Shaping a minibinder against 6-carboxy-5,6,7,8-tetrahydropterin synthase

A protein surface that mixes charged, polar and nonpolar groups is difficult to cover. Burying its nonpolar parts is favorable, but each polar group that loses water needs a new partner. The site considered here, on 6-carboxy-5,6,7,8-tetrahydropterin synthase, poses this problem with aspartates, histidines and an arginine set among small and hydrophobic residues.

The target sequence is: MKLGYIEHMDCAHFLPGHAKCGVLHGHTYKVEVIIEGENKTGMIMDFADMKQTIRTVLAQYDHRALNDFLEYPSVENICEMLHKRFREKWSFNFTVRVWEGEGKWAEL

The starting binder, 80 residues long, is: GRKYNYRVSISLVPKKGTDLIVVTILIFRQKKTPSGEYDPSLKSVAFGKQYEAKNTEKNIKKAEKIAEEALKKVIEEDEQ

Predicted complex (target, then binder):
């Protein structure tokens, strides 16, 4: 069974050397976290605990330029960075999907 | 009241191998609703500037001045 939760972060970024994305601009990123587990106790994980952990990780980046953390903050690299930060919090298996607007996403 | 709430961010990040900092100044628009609902039509980043400087009190105050002037202009344009 899969359990999912979505949060948002507002970030600026630019892609160094890119013809069109090389100027500082912003997105509201949608961050979707999916946990897979068995429903043995009536609950895989408390959504309040999921929300708190996700908000704690995202707070480091919310209202920041992602270039402060990544040389090339493409959606792929943002997804890998967030997955690593969540791995520091959780030992179980999970999936992170990062959306840049409505139709562009990366998943790890 | 104003059309939006605004959040001003000044980031000072040391540039590795130098005595410089990377200064990033951002102004974000936020809706005034308590829910903070996502609005895809809102351009959330209203202003952004990034440059390098020595990590001195003078240069930090300069960044604050730039942010103040930028905020005034953003608000003025949004309220027209």
């Amino acid at each position: 069974m899969k359990l999912g939760y979505i949060e948002h972060m507002d970030c600026a970024h630019f892609l160094p050397g890119h013809a069109k994305c090389g100027v500082l601009h912003g997105h509201t990123y949608k961050v979707e976290v999916i946990i897979e587990g068995e429903n043995k106790t009536g609950m895989i994980m408390d959504f309040a605990d999921m929300k708190q952990t996700i908000r704690t990780v995202l707070a480091q980046y919310d209202h920041r330029a992602l270039n402060d953390f990544l040389e090339y903050p493409s959606v792929e690299n943002i997804c890998e960075m967030l997955h690593k930060r969540f791995r520091e919090k959780w030992s179980f298996n999970f999936t992170v999907r990062v959306w840049e607007g409505e139709g562009k996403w990366a998943e790890l | 009241g104003r059309k939006y709430n605004y959040r001003v961010s000044i980031s000072l990040v040391p540039k590795k191998g130098t005595d410089l900092i990377v200064v990033t100044i951002l102004i974000f628009r936020q809706k005034k609703t308590p829910s903070g609902e996502y609005d895809p039509s809102l351009k959330s980043v209203a202003f952004g500037k990034q440059y390098e400087a020595k990590n001195t009190e003078k240069n930090i105050k300069k960044a604050e001045k730039i942010a103040e002037e930028a905020l005034k202009k953003v608000i003025e344009e949004d309220e027209q």

Every structure here is predicted, and every outcome comes from comparing computed interfaces, with nothing measured.

The binder meets the target mainly through three strands. On the first, R7 and S9 hydrogen bond to target H63, and S11 to target R64 and D68. On the second, L26 lies against target A12, L24, R64 and A65, and F28 against target D10, C11 and H63. On the third, V45 covers target G26 and Q50 touches target F14. This design begins as the current lead, and each candidate is built on whichever design holds that place.

The first candidate changes S to Y at position 9, and it scores below the current lead. The serine hydrogen bonds to the backbone of target H63, whereas the tyrosine version cannot be placed reliably on the target. A large ring probably does not fit where a small hydroxyl approaches the main chain. Serine stays.

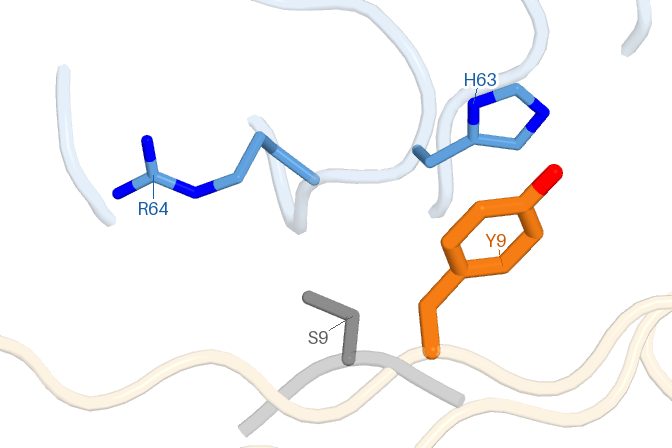
S to Y at position 9 is shown near target H63 and R64, with the old side chain gray, the new one orange and target residues blue. The close-ups each come from a single predicted structure, whose polar contacts are dashed; some don't hold up in repeat predictions, and the text doesn't count them.

With Q to R at position 50, the modelled interaction gets much stronger. Glutamine rests against target F14, while arginine forms a salt bridge with D68 on a target helix. Binder S11 loses its hydrogen bond to that aspartate, Q30 its bond to target H63, and L26 its contact with target A65. The charge pair appears to outweigh these losses, and this candidate becomes the current lead.

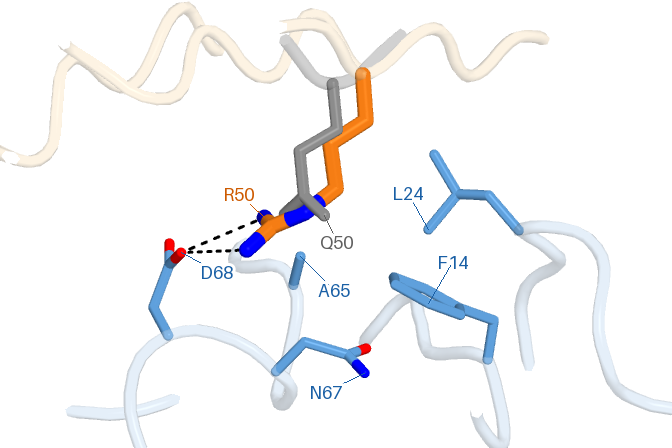
Q to R at position 50 is shown with target F14, L24, A65, N67 and D68.

The next candidate combines S to E at position 11, F to L at position 28 and V to S at position 45. It scores far below the current lead and is dropped. The original residues hydrogen bond to target R64, cover target D10, C11 and H63, and touch target G26, respectively. No dependable arrangement emerges for their replacements, and the loss cannot be assigned to any one edit.

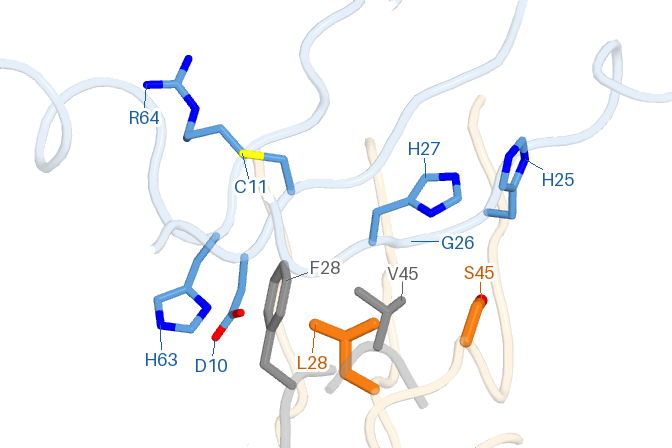
F to L at position 28 and V to S at position 45 appear among target residues including D10, C11, G26 and H63.

Changing V to F at position 45 makes the modelled interaction much stronger. Valine reaches only target G26, but phenylalanine spans both G26 and H25. Glycine has no side chain, so it plausibly leaves an open stretch of strand on which a flat ring can lie. The edit is carried forward.

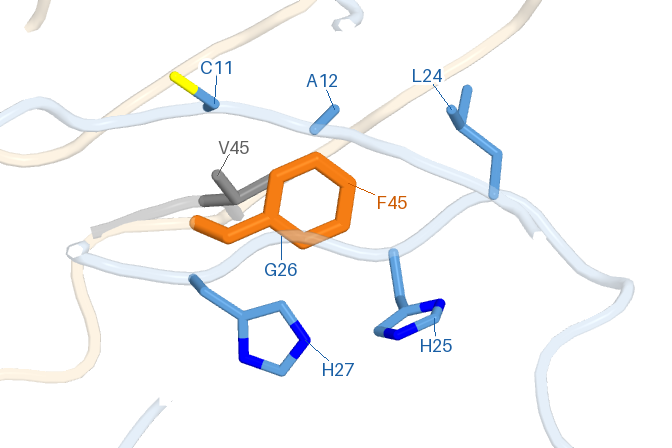
V to F at position 45 is shown with target H25, G26 and their neighbors.

A candidate carrying R to D at position 7, K to R at position 43 and F to Y at position 47 scores above the current lead. Where lysine has no lasting contact, R43 lies against target D10 and forms a salt bridge with it. Binder D7 still touches target H63, but gives up the hydrogen bond and brings a negative charge near target D10. Binder F28 also loses touch with H63, and neither residue at position 47 engages the target steadily. The salt bridge is a plausible source of the gain, but no edit is isolated. All three pass into the current lead.

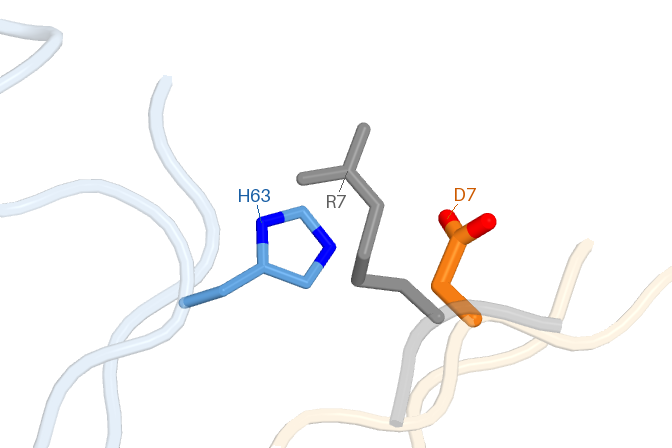
R to D at position 7 is shown beside target H63.

The modelled interaction gets weaker with P to T at position 40. Proline in this binder loop touches target H8, and threonine touches both H8 and T28, so the contacts do not explain the decline. Proline may help by restricting the loop's shape, and it is retained.

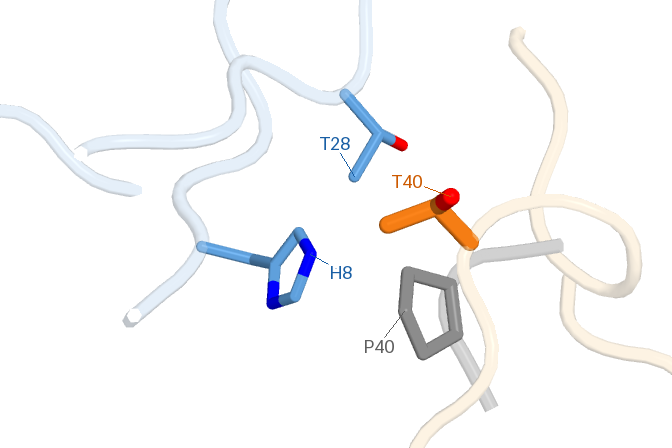
P to T at position 40 is shown with target H8 and T28.

The edit I to Y at position 21 scores about level with the current lead. Neither side chain makes a persistent target contact from this part of the second strand. The hydrogen bond from binder S11 to target R64 disappears at no evident cost. The edit is not kept.

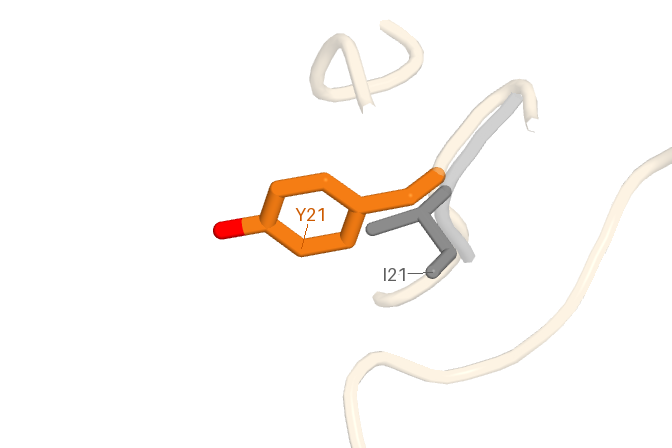
I to Y at position 21 has no target residue close enough to be drawn.

Changing T to N at position 56 leaves the modelled interaction essentially unchanged. One small polar residue replaces another in a loop, and neither engages the target. The current lead keeps its threonine.

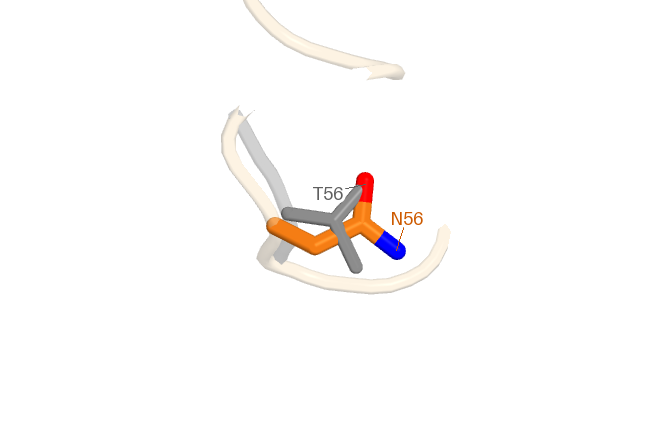
T to N at position 56 appears with no target residue in drawing range.

With T to F at position 24, the candidate scores far below the current lead. Threonine, on the second strand, only grazes target A65. Phenylalanine presses against target F14, L24, A65, N67 and D68, and the binder shifts. Some contacts return, including the bond from binder S11 to target D68, but S9 loses its bond to the backbone of target H63 and S11 its bond to target R64. The ring probably wedges the binder out of a better position, so touching more of the target need not mean fitting it better. Threonine stays.

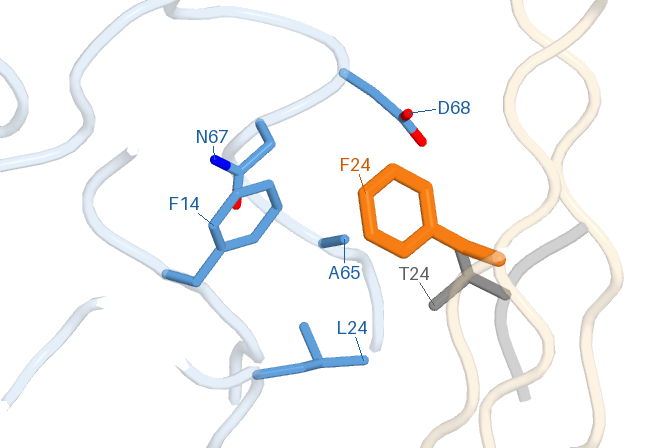
T to F at position 24 is shown among target F14, L24, A65, N67 and D68.

Another candidate joins D to S at position 7, R to P at position 43 and K to L at position 49, and the modelled interaction gets weaker. S7 removes the like charge near target D10 and hydrogen bonds to target H63, but P43 forfeits the salt bridge to D10. Position 49 brushes target L24 either way, and binder K32 now approaches the similarly charged target R55. Proline also lacks the amide hydrogen used in strand pairing, which makes it a reasonable suspect, though the effects cannot be separated. None of these edits is kept.

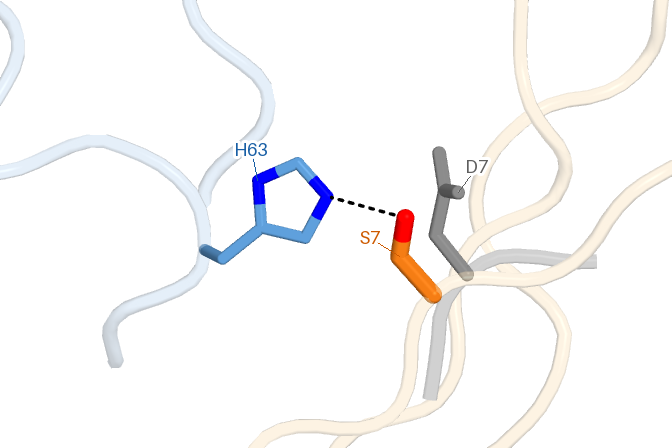
D to S at position 7 is shown beside target H63.

Reverting Y to F at position 47 makes no appreciable difference. Neither ring holds a target contact, which suggests that this hydroxyl contributes little to the gain seen when it arrives with D7 and R43. The current lead retains tyrosine.

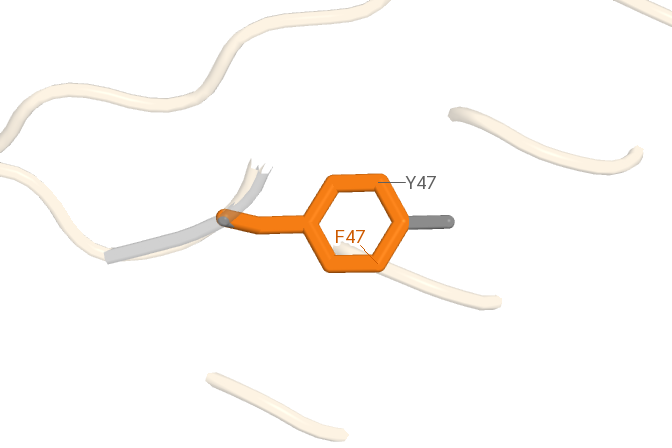
Y to F at position 47 has no target residue near enough to be drawn.

On its own, F to L at position 28 scores about the same as the current lead. Phenylalanine covers target D10, C11 and G26, while leucine touches D10 and H63. Nearby, binder Y38 gains a hydrogen bond to target D10, and F45 loses contact with target H25. These changes may offset each other, and an aromatic ring seems dispensable at position 28 in this background. Phenylalanine remains.

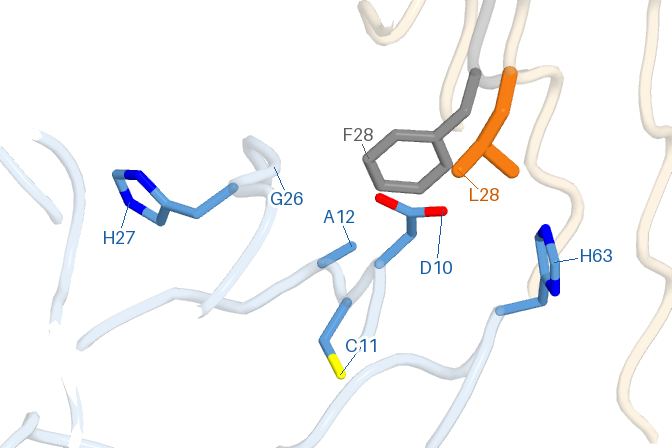
F to L at position 28 is shown with target residues including D10, C11, G26 and H63.

The modelled interaction gets much weaker with F to V at position 45. Valine keeps target G26 but no longer reaches H25, and binder F28 moves from target G26 to H63. This mirrors the opposite edit and supports a need for broad coverage here. The H25 contact alone is unlikely to be the reason, since the preceding candidate loses it without penalty. F45 stays.

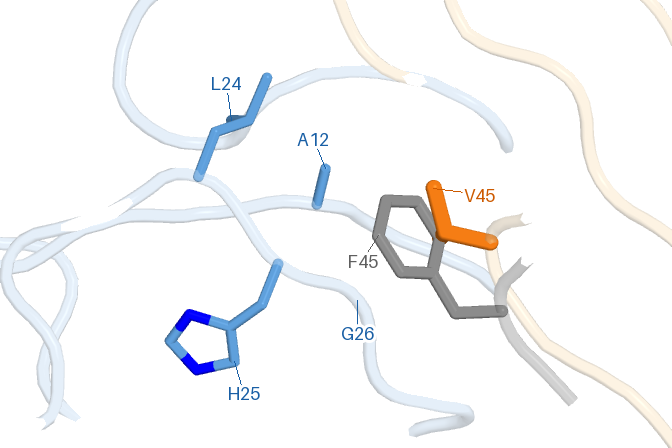
F to V at position 45 is shown with target A12, L24, H25 and G26.

A candidate with L to M at position 26 scores below the current lead. Methionine keeps leucine's contacts with target A12 and R64 and adds H63, but binder S9 and S11 lose their hydrogen bonds to the target. The longer, more flexible chain may unsettle the neighboring strand, a cost that extra packing elsewhere apparently fails to repay. Leucine is retained.

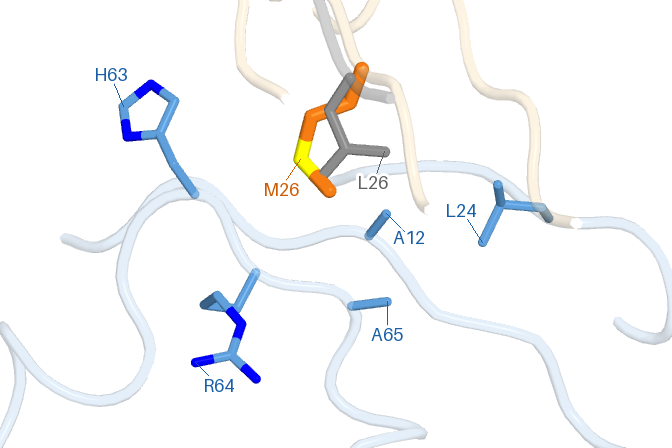
L to M at position 26 appears with target A12, L24, H63, R64 and A65.

Together, S to Q at position 11, F to T at position 28 and P to T at position 40 score far below the current lead. The original residues contact target R64, the patch around target C11, and target H8, and the edited binder has no trustworthy placement. The loop edit alone costs less, so the other edits probably add to the damage, in unknown shares. The candidate is set aside.

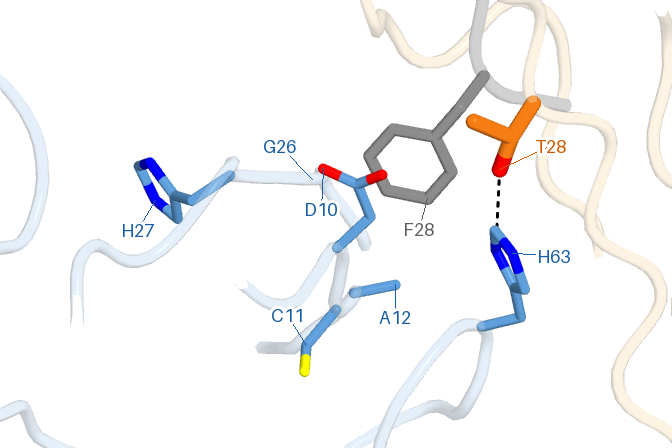
F to T at position 28 is shown with target residues including D10, C11 and G26.

Changing R to V at position 50 makes the modelled interaction much weaker. The salt bridge to target D68 gives way to a nonpolar contact with target L24, and binder V13 also loses touch with D68. Both valine and glutamine find something to rest against, yet both fall far short of arginine, which points to the value of a long, positive side chain. R50 stays.

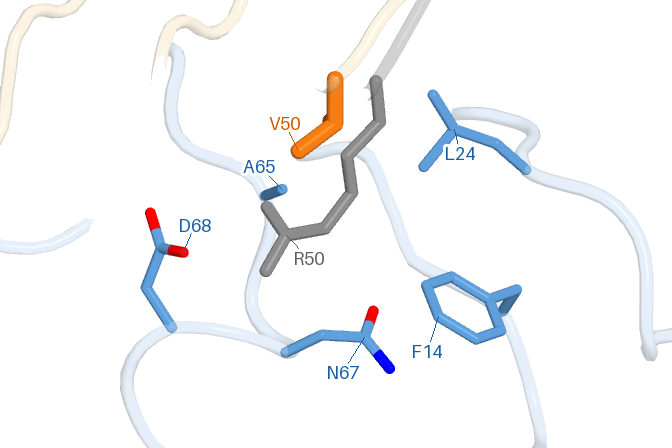
R to V at position 50 is shown with target F14, L24, A65, N67 and D68.

With L to A at position 26, the candidate scores far below the current lead and is not kept. Leucine sits against target A12 and R64, whereas alanine maintains no target contact. Binder S9 and F28 gain packing against target H63, but this probably cannot make up for a gap in the middle of the interface.

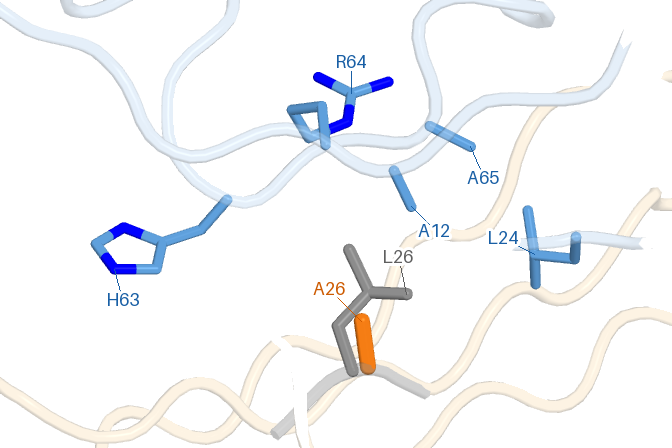
L to A at position 26 appears with target A12, L24, H63, R64 and A65.

The best design of the series carries R to D at position 7, K to R at position 43, V to F at position 45, F to Y at position 47 and Q to R at position 50. It scores far above the starting binder, and its interface is predicted with confidence.

Its sequence is: GRKYNYDVSISLVPKKGTDLIVVTILIFRQKKTPSGEYDPSLRSFAYGKRYEAKNTEKNIKKAEKIAEEALKKVIEEDEQ

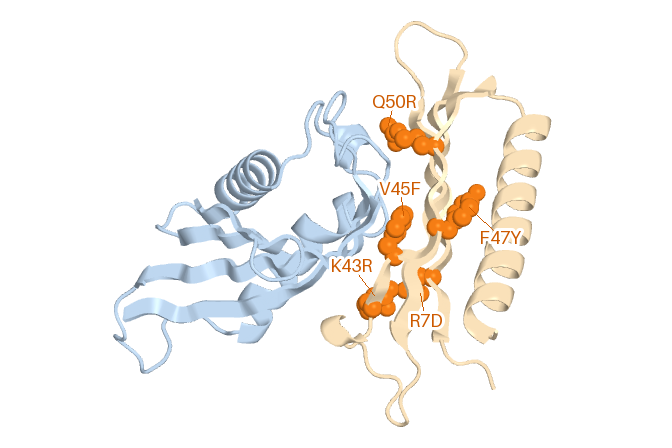
The whole complex is shown with the target pale blue, the binder pale orange and side chains that differ from the start as orange spheres.

Against this target, the predictions favor a hydrophobic center flanked by positive charges. The clearest preferences are arginine at binder position 50 to pair with target D68, phenylalanine at 45 over target H25 and G26, and leucine at 26 against target A12 and R64. Arginine at 43, facing target D10, also looks useful, though its evidence comes only from combined edits. Position 28 accepts phenylalanine or leucine, serine is preferred to tyrosine at 9 beside the backbone of target H63, and proline is preferred to threonine at 40. The edits tried at 21, 47 and 56 matter little. The predictions disfavor bulky rings at 9 and 24, alanine or methionine at 26, a smaller side chain at 45, and loss of the positive charge at 50.